# Changing a minibinder against a TerB family protein

The target is a TerB family tellurite resistance protein from Hymenobacteraceae.

Target sequence: MPKYKLTWEEADAQFLEALLLATGGEGGATLQDVLLMADAIDGTVFTLEEVEQALEKLVAIDYVSVLKNKLSLSPTFHEANAQVEESTADQEQLLQSLQAQELTEQSIEEARSALKKYKLKNYYQQYQEQFGG

Starting binder sequence: SRRRKRLLKRLIRHMVQKLVSKKDFAKVKLLIRQFSESDIEYLIDYFENSPPGPAEQRRYFKKKAREVLREKRRRERRRRR

Here is the predicted structure of the unmutated complex.
């Protein structure tokens, strides 16, 4: 797995927002669901690298979990998001809240292990074939 | 969740603004099917009380949201028996 700078990027927040809307708040979403939702919200289109890095970072902080072909939001995320919403009404703070979360090489390696059976490249290629330009 | 509802409003405004072709219309049901029944009920109420955008497009979104809500409720009843 190639190494990358362990920082939070706008694409990570956009992916998380799309996932939040795609899961109905309480379910899992396929990658197709998330990618379609991001495009619908504001025309966001991710590269494979952006999706891979967002997933690794979000799994590393226990905001996202995977089971088979489904991505889910964890209780950790829901608890953190509820606290932010109680203190502010501004959506702009999602990236800022992520920037407060620590990323380490160890947490990323653990996330990669958790994602080992998640067929990311296949799901991304399937989405591109069906909806890509 | 407040963040969730804000995202939902943003998505709908974007779709209302871009709803000019059959390809965009074909995506509407796929997207709405991803929402929970609670979100769909919120959408219908939102468009009844404080709707953004042109009336025809708002009526179209409400119609499709009600169709999806009926589909979800029918599927749920079949699973429960």
């Amino acid at each position: 797995m190639p190494k990358y700078k362990l920082t939070w990027e706008e694409a990570d927040a956009q992916f998380l927002e799309a996932l939040l809307l795609a899961t109905g708040g309480e379910g899992g979403a396929t990658l197709q669901d998330v990618l379609l939702m991001a495009d619908a919200i504001d025309g966001t289109v991710f590269t494979l690298e952006e999706v891979e890095q967002a997933l690794e970072k979000l799994v590393a902080i226990d905001y996202v979990s995977v089971l088979k072909n489904k991505l889910s939001l964890s209780p950790t995320f829901h608890e953190a998001n509820a606290q932010v919403e109680e203190s502010t009404a501004d959506q702009e703070q999602l990236l800022q809240s992520l920037q407060a979360q620590e990323l380490t090489e160890q947490s990323i390696e653990e996330a990669r292990s958790a994602l080992k059976k998640y067929k990311l490249k296949n799901y991304y290629q399937q989405y591109q074939e069906q909806f890509g330009g | 969740s407040r963040r969730r509802k804000r995202l939902l409003k943003r998505l709908i405004r974007h779709m209302v603004q871009k709803l000019v072709s059959k390809k965009d219309f074909a995506k509407v049901k796929l997207l709405i099917r991803q929402f929970s029944e609670s979100d769909i009920e919120y959408l219908i109420d939102y468009f009844e009380n404080s709707p953004p955008g042109p009336a025809e497009q708002r009526r179209y979104f409400k119609k499709k949201a009600r169709e999806v809500l009926r589909e979800k409720r029918r599927r749920e009843r079949r699973r429960r028996r």

All structures and binding effects here are computed, not measured, and could be mistaken.

1. True or false: relative to the starting design, the swaps R3L, H14N and L31V would favor binding. True, by prediction, and this variant becomes the incumbent, the best design so far. In the binder's first helix, Asn14 keeps histidine's hydrogen bond to the backbone of target Ala40 and adds one to that of Asp39. Leu3 still packs against target Leu20 but gives up Asn81 and Leu94, while Val31 touches the same residues as before. No single swap can take the credit.

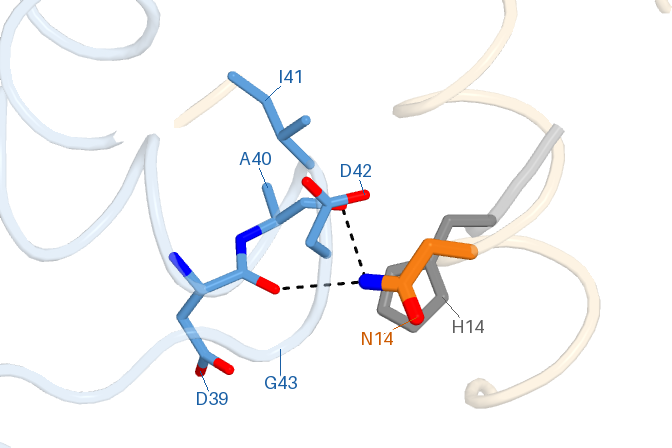
H14N near target Asp39 and Ala40, with the old side chain gray, the new one orange and target residues blue. In every panel, a dashed line is a polar contact in that particular model; a bond that most other predictions lack is treated as absent in the text.

2. Is the K27F variant worth pursuing for binding? No, it is predicted to bind far worse than the incumbent. Lys27, in the binder's second helix, lies against target Leu36 and Phe131 and forms a salt bridge with Asp39. The variant cannot be placed reliably, perhaps because that acidic residue loses its positive partner.

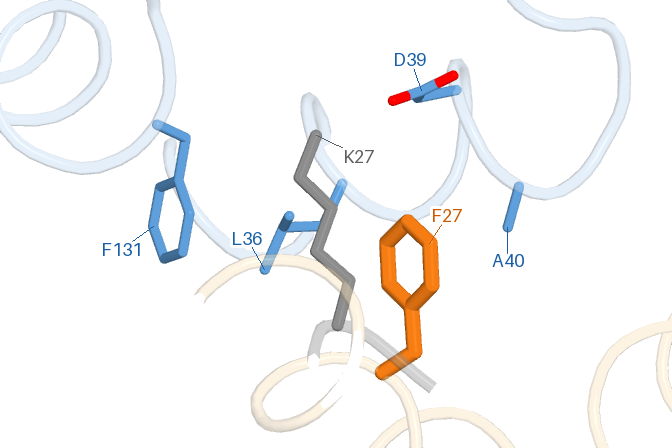
K27F beside target Leu36, Asp39 and Phe131.

3. Is the R10Q version a better binder than the incumbent? No, it is modelled as a far poorer one. Binder Arg10 bridges target Glu17 and Asp42 while resting on Ile41. Neutral glutamine cannot form salt bridges, which may explain why no dependable complex emerges.

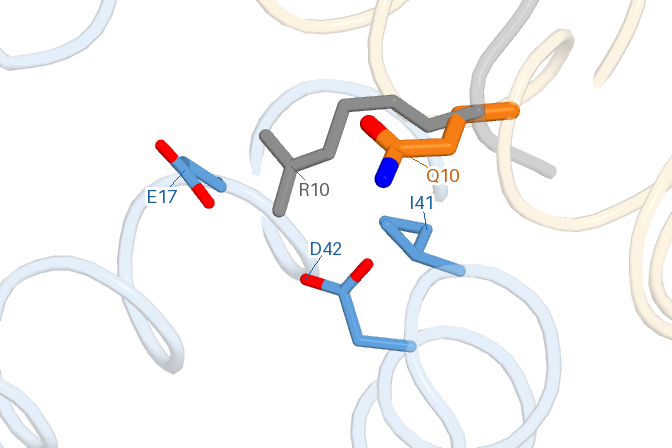
R10Q overlaid on the earlier design's pose, with target Glu17, Ile41 and Asp42.

4. True or false: combining R4Q, R6M, M15Q and L30N strengthens binding. False; predicted binding gets much weaker, and the variant's position is uncertain. In the incumbent, Arg4 contacts target Leu20, Met15 covers Ala40, and Leu30 meets Leu36 and Phe131, while Arg6 has no steady partner. Making two hydrophobic contacts polar could be costly, as could removing positive charge near an acidic target.

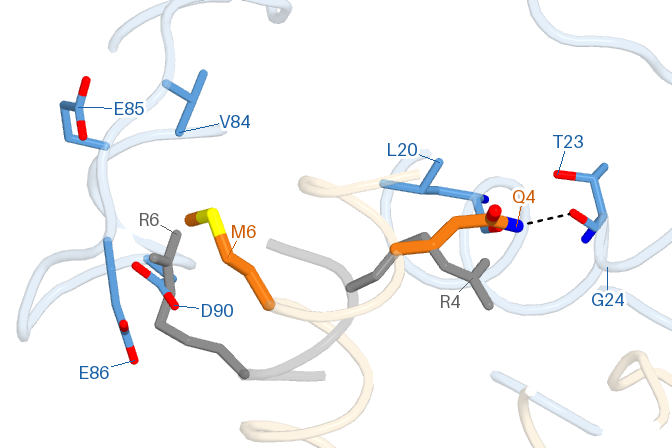
R4Q and R6M, with target residues including Leu20 and Glu85.

5. Does R4Y impair binding? Yes, predicted binding suffers. Binder Arg4 hydrogen-bonds to the backbone of target Leu20, whereas tyrosine spreads over Leu20, Leu21, Gly24 and Gly25. Binder Leu7 and Leu11 also gain packing, but Arg2 loses its hold on target Glu85. The ring may shift the start of the helix at a cost the added packing cannot repay.

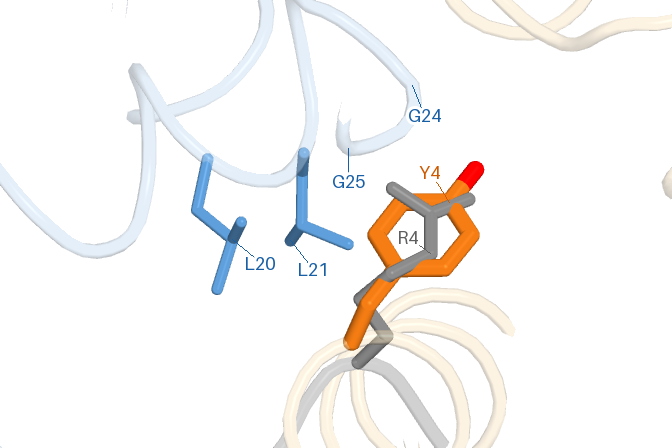
R4Y beside target Leu20, Leu21, Gly24 and Gly25.

6. Should the F35L variant bind worse than the incumbent? No, it is expected to bind better, and the swap is kept. In the loop after the binder's second helix, Phe35 contacts target Met37, while leucine reaches both Met37 and Leu21. Binder Gln34 also gains a backbone-to-backbone hydrogen bond with target Gly24, suggesting that the smaller side chain lets this stretch settle more closely.

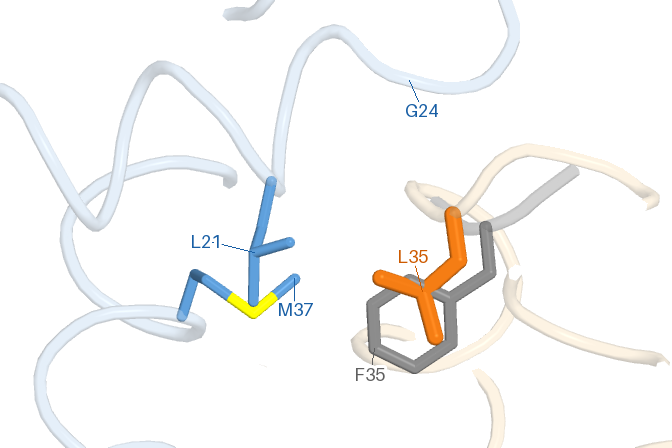
F35L with target Leu21, Gly24 and Met37.

7. True or false: relative to the incumbent, L11M, K27F, L43V and P51R together would favor binding. True, as computed, and all four are carried forward. Binder Met11 retains target Ala40 and Ile41 but loses Met37; Val43 and Arg51 make no lasting target contact. Phe27 lies across target Leu36, Asp39 and Ala40, and binder Lys18 now supplies the salt bridge to Asp39. That handover may explain why K27F is tolerated here despite faring badly alone, though no swap's contribution is isolated.

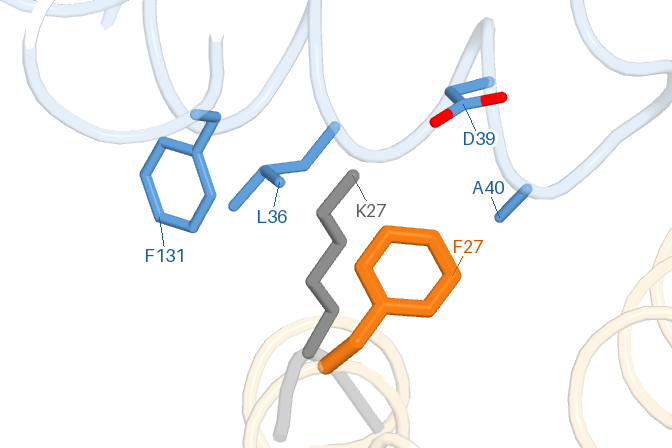
K27F among target Leu36, Asp39, Ala40 and Phe131.

8. Is the variant with S1D, R6Q, L7Q and N14S worth pursuing? No, its predicted binding is far worse, with no convincing bound arrangement. S1D puts a negative charge where serine bonded to target Glu85, and L7Q makes a contact with target Leu21 polar. N14S shortens the side chain that reached the target backbone at Asp39 and Ala40. Any of these could hurt; binder Arg6 only grazed the target.

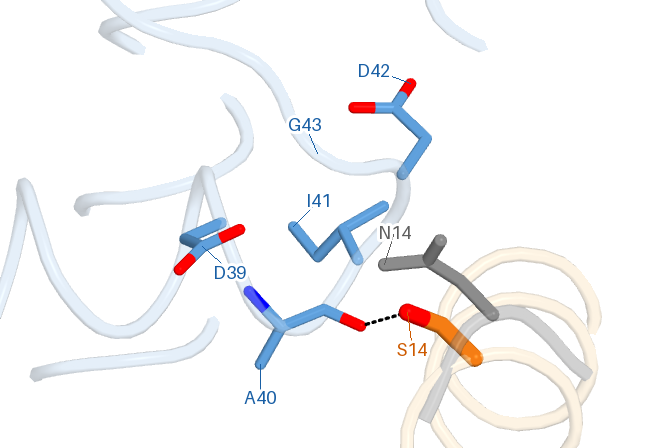
N14S beside target Asp39 through Gly43.

9. Do R4I, M11R, M15I and K72R make a better binder than the incumbent? No, the prediction is a much poorer one, without a trustworthy placement. Binder Met11 and Met15 both cover target Ala40, so a charge or a branched side chain may fit badly there. Arg4's side chain at target Leu20 is also replaced, while binder Lys72 only brushed Gly25.

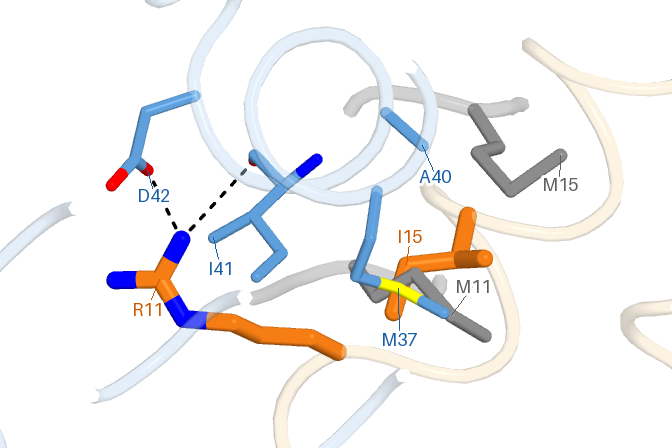
M11R and M15I near target Met37, Ala40 and Ile41.

10. True or false: D39L strengthens binding. False; computed binding weakens sharply, and no clear docking is found. This is the binder's own Asp39, in its third helix, and it hardly reaches target Leu21. The contacts do not explain so large a loss.

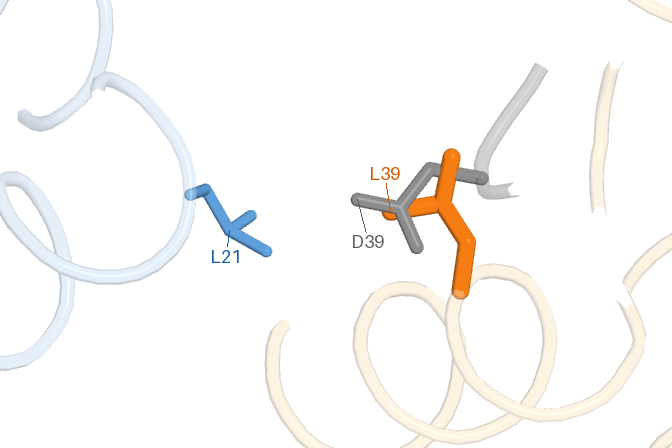
Binder D39L overlaid on the earlier design's pose, with target Leu21.

11. Does the combination of L3F, R6W, N14R and L30M impair binding? Yes, severely, according to the prediction. Binder Phe3 touches more of the target, Trp6 meets Asp90 and Gln91, and Met30 keeps leucine's partners. Arg14 gains a salt bridge to target Asp39 but loses the hydrogen bond to Ala40 and the packing on Ile41, while binder Lys18 stops packing against Asp39. Disturbing this patch may outweigh the new aromatic contacts.

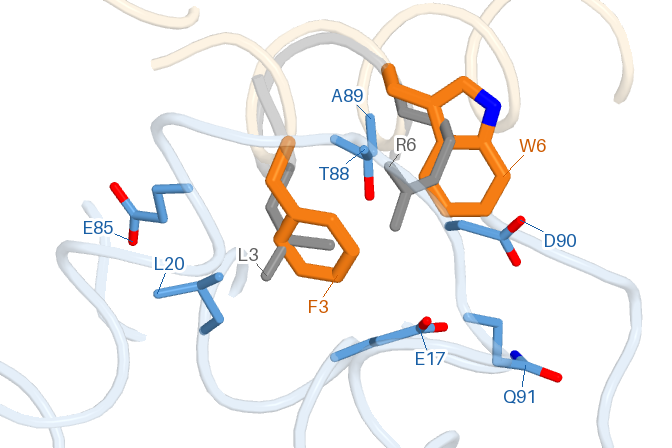
L3F and R6W, with target residues including Leu20, Glu85, Asp90 and Gln91.

12. Should the variant with R4I, L7T, K18R and L35F bind worse than the incumbent? Yes, it is expected to be far worse. Ile4 trades the hydrogen bond to target Leu20 for packing on Leu21, Thr7 hydrogen-bonds to target Glu17, and Arg18 keeps the Asp39 salt bridge without the packing. Binder Arg10 loses contact with target Ile41. Undoing the helpful F35L probably contributes, but its share is unknown.

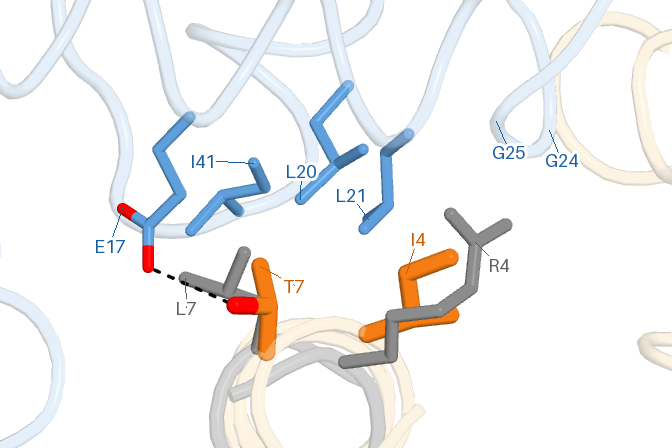
L7T and R4I near target Glu17, Leu20, Leu21 and Ile41.

13. True or false: relative to the incumbent, R4K would favor binding. False; predicted binding is about the same, so the incumbent stays. Lysine still rests on target Leu20 but lacks arginine's hydrogen bond to its backbone. That bond therefore seems dispensable, and a flexible, positive side chain may matter more.

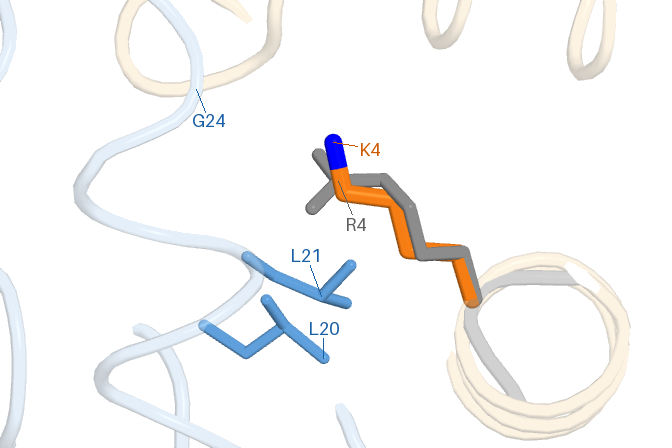
R4K beside target Leu20, Leu21 and Gly24.

14. Is the variant with L7G, L8Y, V31I and L35A worth pursuing? No, it is modelled to bind much worse, and its placement is unresolved. All three binder leucines border target Leu21, Leu35 only lightly, while Val31 sits on Met37 and Ala40. The swaps plausibly disrupt this hydrophobic cluster, and glycine may also loosen the first helix.

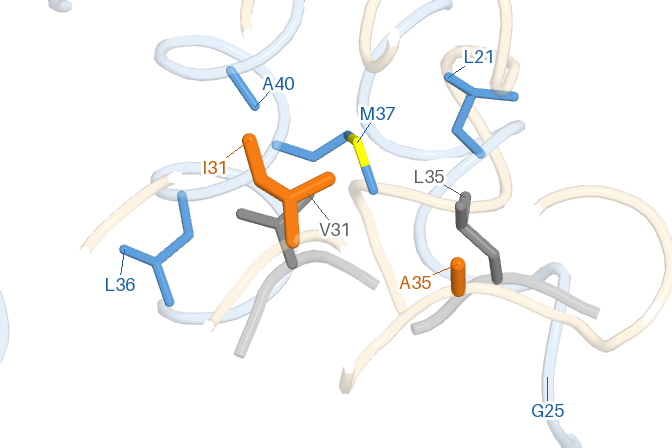
V31I and L35A overlaid on the earlier design's pose, near target Leu21, Met37 and Ala40.

15. Is the version with L8Y, K18S and F27H the better binder? No, it is predicted to be far poorer than the incumbent, with no well-defined complex. Serine cannot replace Lys18's salt bridge to target Asp39, and the other swaps bring more polar groups toward target Leu21 and Leu36. An unpaired Asp39 is again a possible cause.

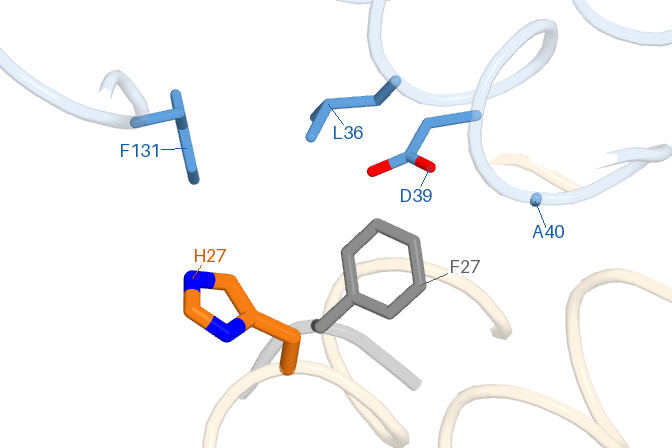
F27H overlaid on the earlier design's pose, near target Leu36, Asp39 and Ala40.

16. True or false: R4Y, L35F and D39E together strengthen binding. False; predicted binding falls steeply. Tyr4 contacts target Leu20, Leu21 and Gly24, Phe35 meets Leu21 and Met37, and binder Glu39 merely skims Gly24. Binder Gln34 loses its backbone bond to target Gly25, while Asn14 and Lys18 lose packing on Asp42 and Asp39 respectively. Tyr4 and Phe35 each fared worse in single-swap comparisons, so both may contribute.

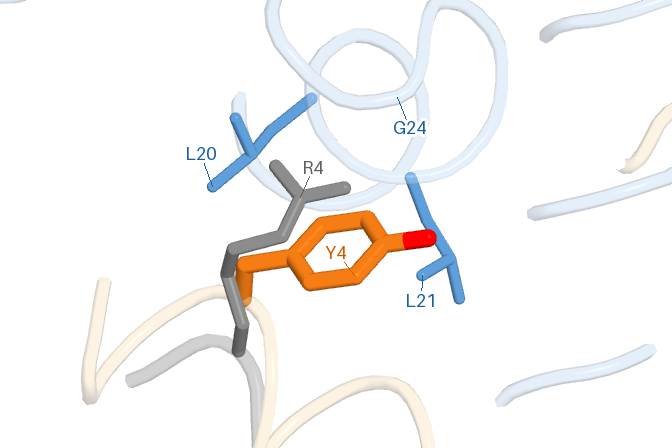
R4Y with target Leu20, Leu21 and Gly24.

The best design overall is variant 7, predicted to bind far better than the start and modelled with a confident interface. It carries R3L, L11M, H14N, K27F, L31V, F35L, L43V and P51R.

Final binder sequence: SRLRKRLLKRMIRNMVQKLVSKKDFAFVKLVIRQLSESDIEYVIDYFENSRPGPAEQRRYFKKKAREVLREKRRRERRRRR

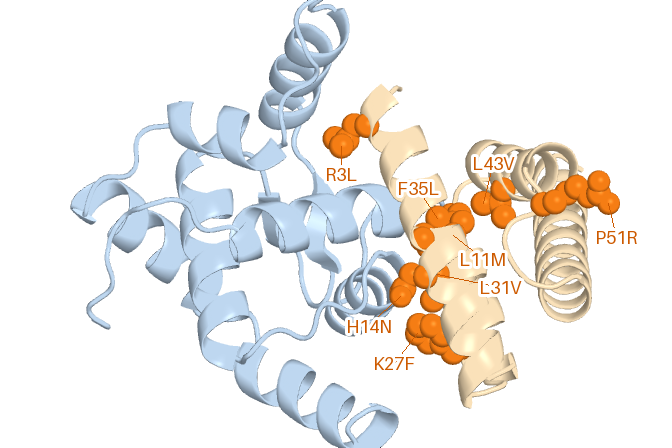
The final complex, with the target pale blue, the binder pale orange and side chains that differ from the start as orange spheres.

Against this target, the predictions favor hydrophobic packing flanked by positive charges. Binder Arg10, paired with target Glu17 and Asp42, has direct support from a single swap. Target Asp39 appears to need a positive partner, supplied by lysine at binder position 18 or 27. In the final model, binder Arg2 also pairs with target Glu85, and Arg75 and Arg79 with Glu26, though these positions are untested.

For packing, the predictions favor leucines at binder positions 7 and 8 against target Leu21, and nonpolar side chains at 11, 15, 30 and 31, alongside Phe27, over target Leu36, Met37, Ala40 and Ile41. Asparagine at 14 suits the nearby target backbone. These preferences rest on grouped swaps. Single swaps more clearly favor leucine over phenylalanine at 35, and arginine or lysine over tyrosine at 4.

The predictions argue against removing salt bridges without a replacement, making the hydrophobic contacts polar, or changing the binder's Asp39 to leucine. They also discourage adding bulky rings near the start of the first helix simply to touch more of the target.